Nanobody design against a Paenibacillus adenylation domain-containing protein

The site on this Paenibacillus amino acid adenylation domain-containing protein posed a problem of mixed chemistry. Its strands exposed aromatic and aliphatic side chains close to charged ones, so a binder had to cover greasy surface while leaving polar groups with partners or water. Every structure and binding outcome here came from computation, and none was measured.

Target sequence: DGSIEYLGRIDHQVKIRGYRIELGEVEAQLLTVDGIQKAVVTAWENEDGHKDLCAYIVASESMSLPELRNALQPKLPDYMIPTYVVQLDRFP

Starting nanobody: QVQLVESGGGLVQPGGSLRLSCAASGFTLSERFASWVRQAPGEGFEWVSSIGTSGSINDGDSAKGRFTTSRDDAKNTLYLQMSNLQPEDTGVYYCATVDLSSRDSGQGSWGQGTQVTVSS

Numbering runs sequentially along each chain, without an antibody scheme, and all mutations are in the binder. At the start, binder framework residues F45, W47 and W110 covered hydrophobic target surface, CDR1 and CDR2 met target W44, and CDR3 lay over target Y56, Y84 and V86. Each variant was made from, and compared with, the best design so far.

1. With T97L and D104Q applied, predicted binding was reduced. In CDR3, T97 had only grazed target Y56 and V86, while D104 had touched target P66 and formed a backbone-to-backbone hydrogen bond with target L65. The variant could not be placed reliably, so its contacts and the share of each mutation were unknown. The starting design was kept.

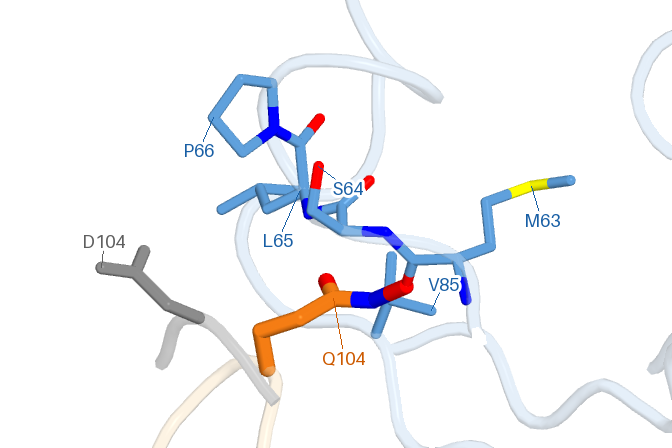
Binder mutation D104Q near target L65, P66 and V85, with the old side chain in gray, the new one in orange and target residues in blue. In every panel, a dashed line is a polar contact in that particular model; the text follows the consensus of the predictions, so the two can differ.

2. Our model estimated that F33A boosted binding. This CDR1 position rested against target W44 both before and after losing its ring, and binder N58 exchanged a hydrogen bond to target K51 for one to the backbone of target E45. A methyl group may have left the bulky tryptophan more room to settle against the binder. F33A was carried forward.

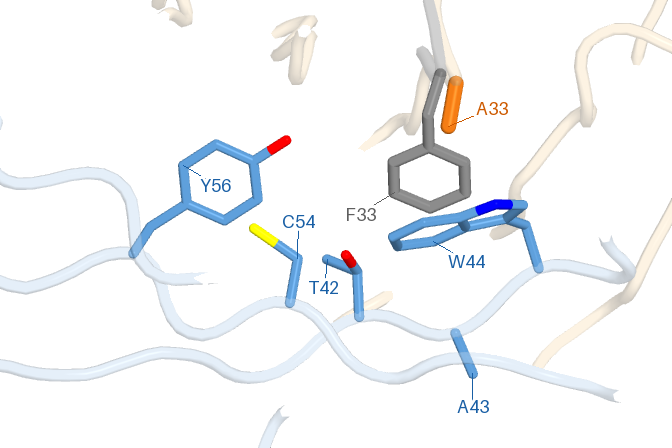
Binder mutation F33A with target T42, W44, C54 and Y56.

3. The predicted effect of A96D with T97P was much weaker binding. In CDR3, A96 had lain against target Y56, and D96 added a hydrogen bond to it, but in a different pose. Proline, which has no backbone NH, lost the backbone hydrogen bond from position 97 to target Y56. Burying a charge or stiffening the loop could each have been costly. Both mutations were dropped.

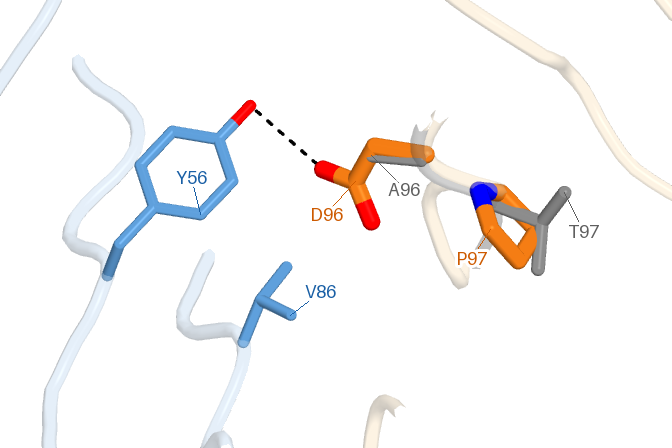
Binder mutations A96D and T97P with target Y56 and V86, the designs superposed.

4. The variant with A33L, L100T and D104M, scored against the target, showed a loss in predicted affinity. L33 reached target C54 as well as W44. In CDR3, T100 stayed against target W44 and Y84 but lacked the backbone hydrogen bond that L100 had made to Y84, and M104 gave up target P66 to brush L65 and V85. Binder V98 also left target W44. With the causes entangled, all three mutations were discarded.

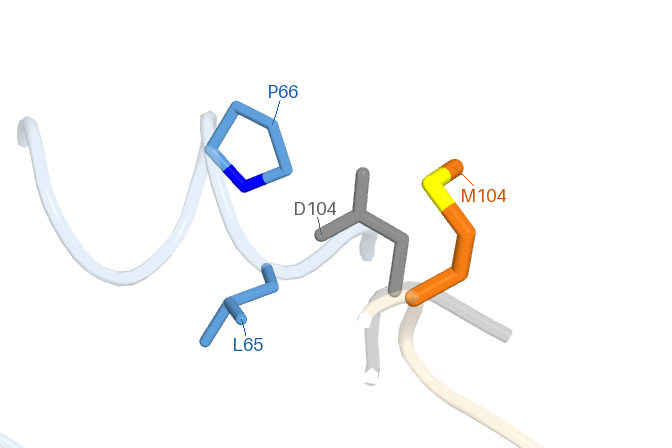
Binder mutation D104M with target L65 and P66.

5. Binding with A33L alone worsened in the prediction. Leucine again added target C54 to the W44 contact, but binder S35 lost target T42, binder W47 lost target V14 and a backbone hydrogen bond to H12, and binder R103 approached the like-charged target R69. As with the original phenylalanine, bulk here seemed to disturb the surrounding fit. A33 stayed.

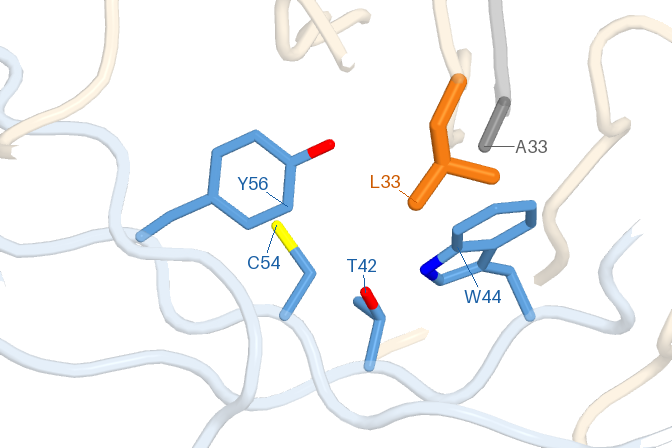
Binder mutation A33L with target T42, W44, C54 and Y56.

6. With S56L and G108E applied, binding was predicted to be much reduced. S56 in CDR2 had sat against target E45, whereas leucine only skimmed E45 and K51, charged neighbours poorly suited to a hydrocarbon. G108 in CDR3 had grazed target V86, and glutamate found no lasting partner. The pose shifted, with binder F45 moving from target V40 toward L88 and D89. Neither mutation was kept.

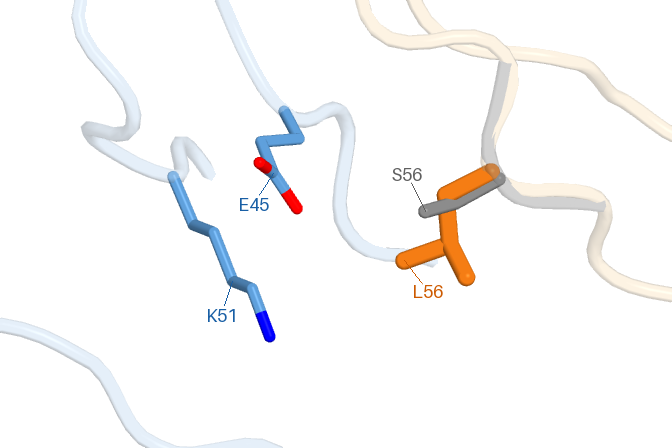
Binder mutation S56L with target E45 and K51, the designs superposed.

7. Our model estimated that L100M with G106W diminished binding. M100 still met target W44 and Y84 but lost the backbone hydrogen bond to Y84. At 106, also in CDR3, glycine had hardly reached target V85 and V86, while tryptophan lay against L65 and Y84. Binder R103 lost its own contact with target Y84, so the new ring may have displaced existing packing. The pair was dropped.

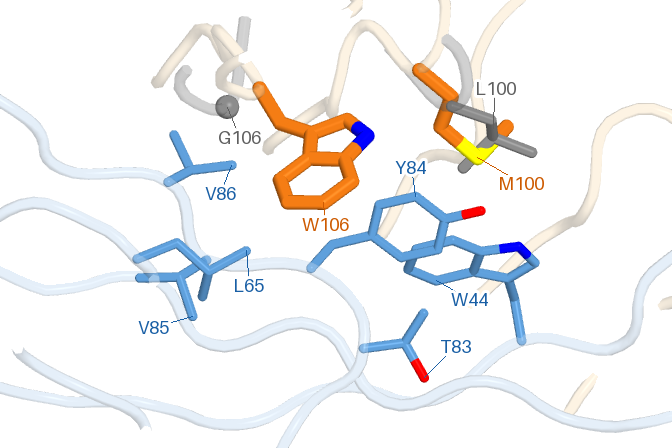
Binder mutations G106W and L100M with target W44, L65, Y84, V85 and V86.

8. The computed effect of T97I, V98I and S105A, all in CDR3, was that binding weakened. I97 preserved the backbone hydrogen bond to target Y56, and position 105 remained at the fringe near target V85. I98 kept target W44, C54 and Y84 but lost V86, and binder W47 and N58 lost hydrogen bonds to target H12 and E45, respectively. The contacts did not single out a cause, and the best design so far stood.

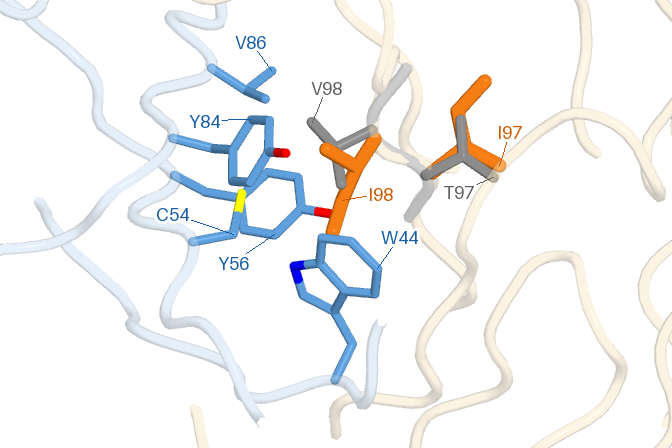
Binder mutations V98I and T97I with target W44, C54, Y56, Y84 and V86.

9. The variant with G52A and N58Y, scored against the target, showed a large gain in predicted affinity. Both positions lay in CDR2. G52 had only brushed target W44 and E45, whereas the alanine methyl settled against W44. N58 had touched target W44 and K51 and hydrogen-bonded to the E45 backbone; tyrosine gave up that bond but spread across A43, W44, E45 and K51. Fuller coverage around the tryptophan plausibly outweighed this loss and those of hydrogen bonds to target H12 and E47. Both mutations were carried forward, their separate effects unknown.

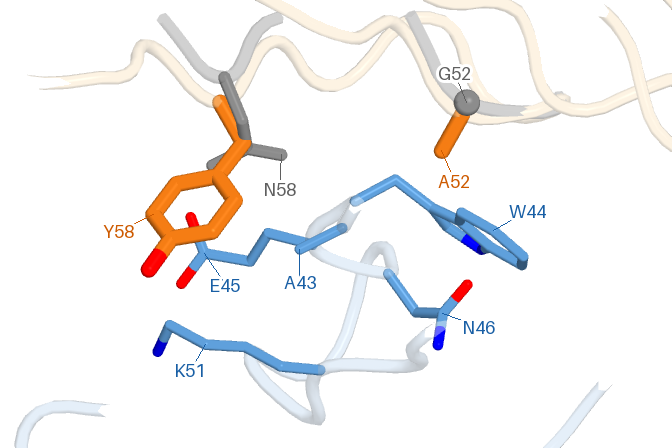
Binder mutations N58Y and G52A with target A43, W44, E45 and K51.

10. Binding with A33P, Y58L and T97L worsened in the model. P33 still touched target W44, and L97 retained the backbone hydrogen bond to target Y56. L58 gained target Y19 but lost E45, and binder L100 came away from target W44. Leucine may have covered this stretch less well than a flat ring, though the other mutations could also have been responsible. None was adopted.

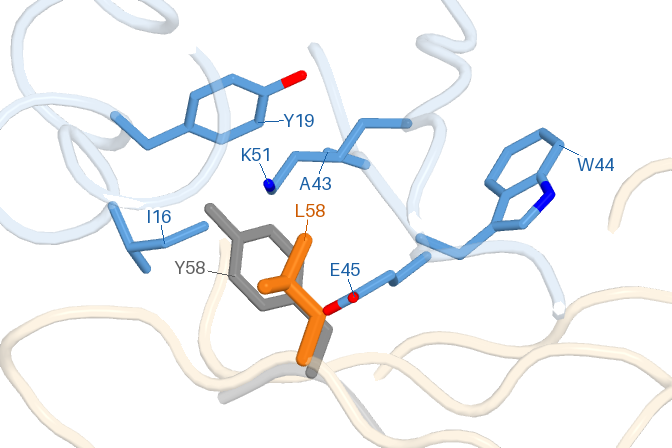
Binder mutation Y58L with target Y19, A43, W44, E45 and K51.

11. With S35M applied, predicted binding was greatly reduced. This CDR1 serine had fitted against target T42, and methionine extended to W44 and Y56 as well. The pose shifted, however: binder W47 lost target L23 and T42, and binder S50 lost its hydrogen bond to the target A43 backbone. The space was probably too tight for a long side chain, and S35 was retained.

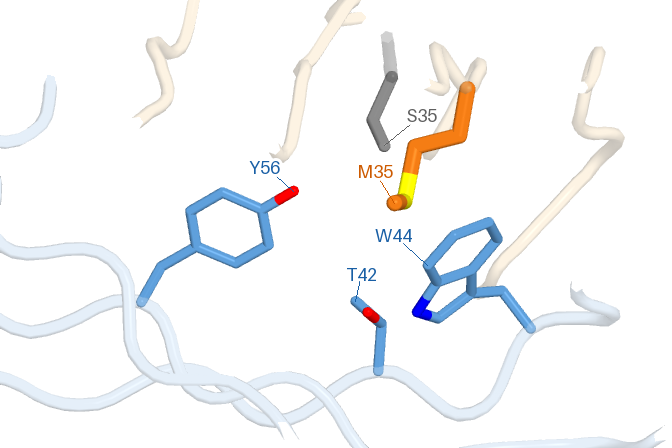
Binder mutation S35M with target T42, W44 and Y56.

12. Our model estimated that S54D, L100V and Q107K together boosted binding. In CDR2, S54 had grazed target E47, while aspartate lay against it and hydrogen-bonded to its backbone, despite the nearby like charge. Binder S56 gained a hydrogen bond to that backbone too, and a contact with target N46. In CDR3, V100 kept target W44 and Y84, and K107 just reached target V86, where glutamine had had no stable partner. A firmer hold on the target loop was a plausible but unisolated cause. All three mutations were carried forward.

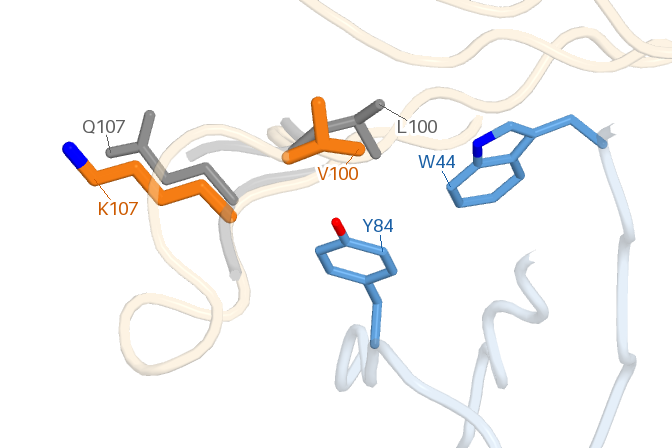
Binder mutations L100V and Q107K with target W44 and Y84.

13. The expected effect of T97N with G108R was much weaker binding. T97 had supplied the backbone hydrogen bond to target Y56, and G108 had lain lightly by target V86. No dependable placement emerged for the variant, leaving no new contacts to interpret. Either mutation might have changed the shape of CDR3, and both were dropped.

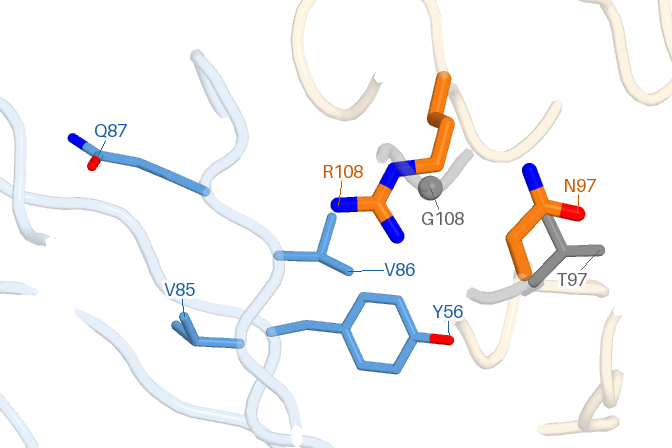
Binder mutations G108R and T97N with target Y56, V85, V86 and Q87, the designs superposed.

14. The variant with Y58F, V98I and K107Q, scored against the target, showed a loss in predicted affinity. In the best design so far, Y58 hydrogen-bonded to target K51. Phenylalanine kept the ring contacts and added target Y19 but could not make that bond. I98 touched the same target residues as valine, Q107 remained marginal, and binder V100 gained a backbone hydrogen bond to target Y84. The missing hydroxyl was one possible explanation, untested alone. The mutations were discarded.

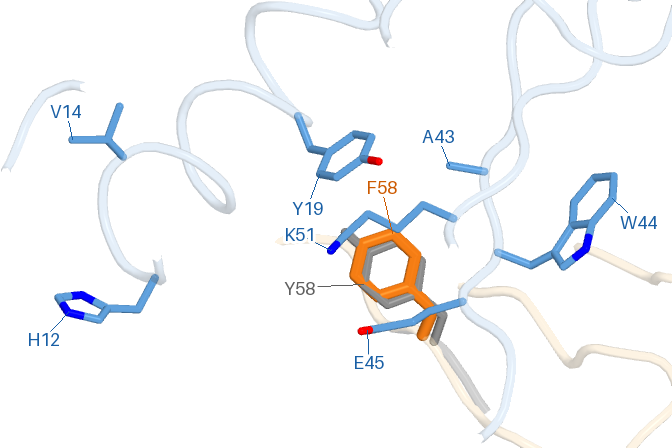
Binder mutation Y58F with target Y19, A43, W44, E45 and K51.

15. Binding with A33L and T97L worsened sharply in the prediction. A33 had rested on target W44 and T97 had bonded to target Y56 through its backbone, but the variant's position was too uncertain to assign contacts. A33L had already been unfavorable alone, while T97L had appeared only in combinations. Neither was kept.

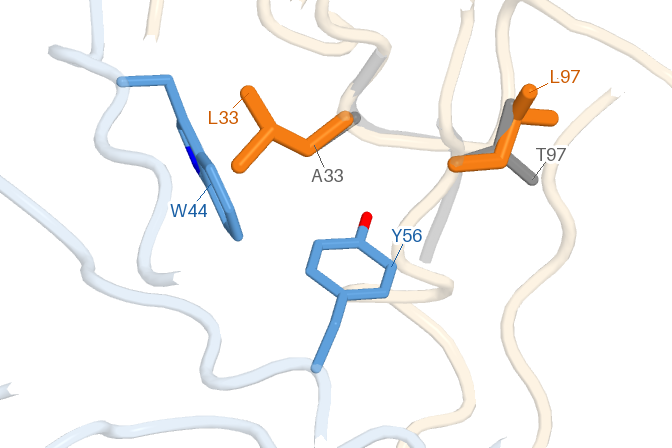
Binder mutations A33L and T97L with target W44 and Y56, the designs superposed.

16. With S50N applied, modelled binding was far weaker. S50 in CDR2 had touched target W44 and hydrogen-bonded to the target A43 backbone. Asparagine kept only the W44 contact, and in the shifted pose binder S35, F45 and W47 lost target T42, F91 and L23, respectively. The longer amide probably could not fit where the short hydroxyl had reached the strand. S50 stayed.

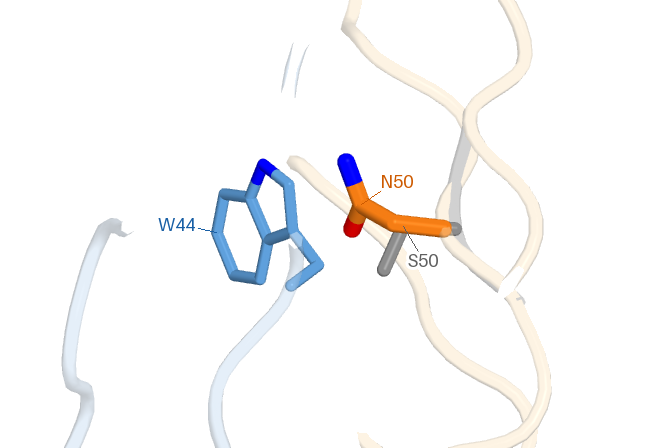
Binder mutation S50N with target W44, the designs superposed.

17. Our model estimated that S50P with G108N greatly diminished binding. Proline removed the hydroxyl from a position that had bonded to the target A43 backbone, and asparagine added bulk where glycine had skimmed target V86. The complex could not be modelled with confidence, so neither mutation could be blamed individually. Both were dropped.

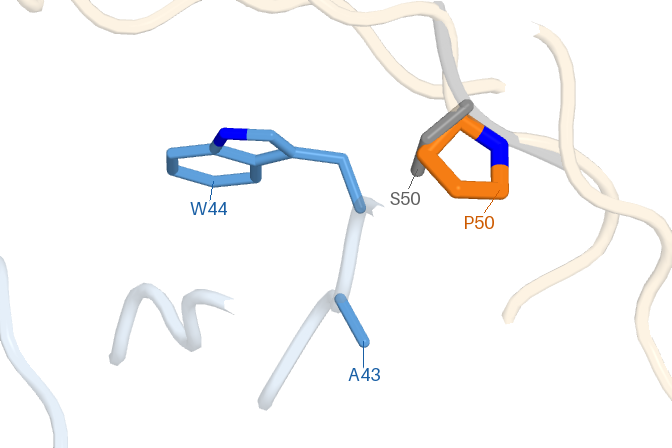
Binder mutation S50P with target A43 and W44, the designs superposed.

The best design overall was variant 12, carrying F33A, G52A, S54D, N58Y, L100V and Q107K. Its interface was modelled confidently, and its predicted binding was far better than that of the start.

Final nanobody: QVQLVESGGGLVQPGGSLRLSCAASGFTLSERAASWVRQAPGEGFEWVSSIATDGSIYDGDSAKGRFTTSRDDAKNTLYLQMSNLQPEDTGVYYCATVDVSSRDSGKGSWGQGTQVTVSS

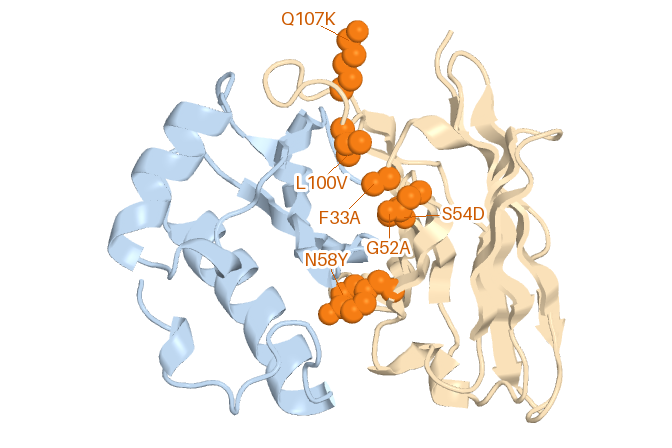
The final complex, with the target in pale blue, the binder in pale orange and side chains that differ from the start as orange spheres.

The predictions favored a close fit around target W44, with small binder residues at 33 and 52, tyrosine at 58, and valines at 98 and 100 that also covered target Y84. They favored serine at binder 35, against target T42, and at 50, bonded to the target A43 backbone. Binder D54 and S56 offered short polar groups to the target E47 backbone, although the support for D54, like that for A52, Y58 and V100, came from combined mutations. Binder framework aromatics F45, W47 and W110, never varied, covered the hydrophobic surface that included target L23, V40, L88 and F91.

The clearest things to avoid were larger side chains at binder 33, 35 and 50, where single mutations tied extra bulk to weaker predicted binding even when the residue itself touched more of the target. The predictions also favored leaving binder T97 and G108 alone, since every variant that changed either fared worse, though always with other mutations present.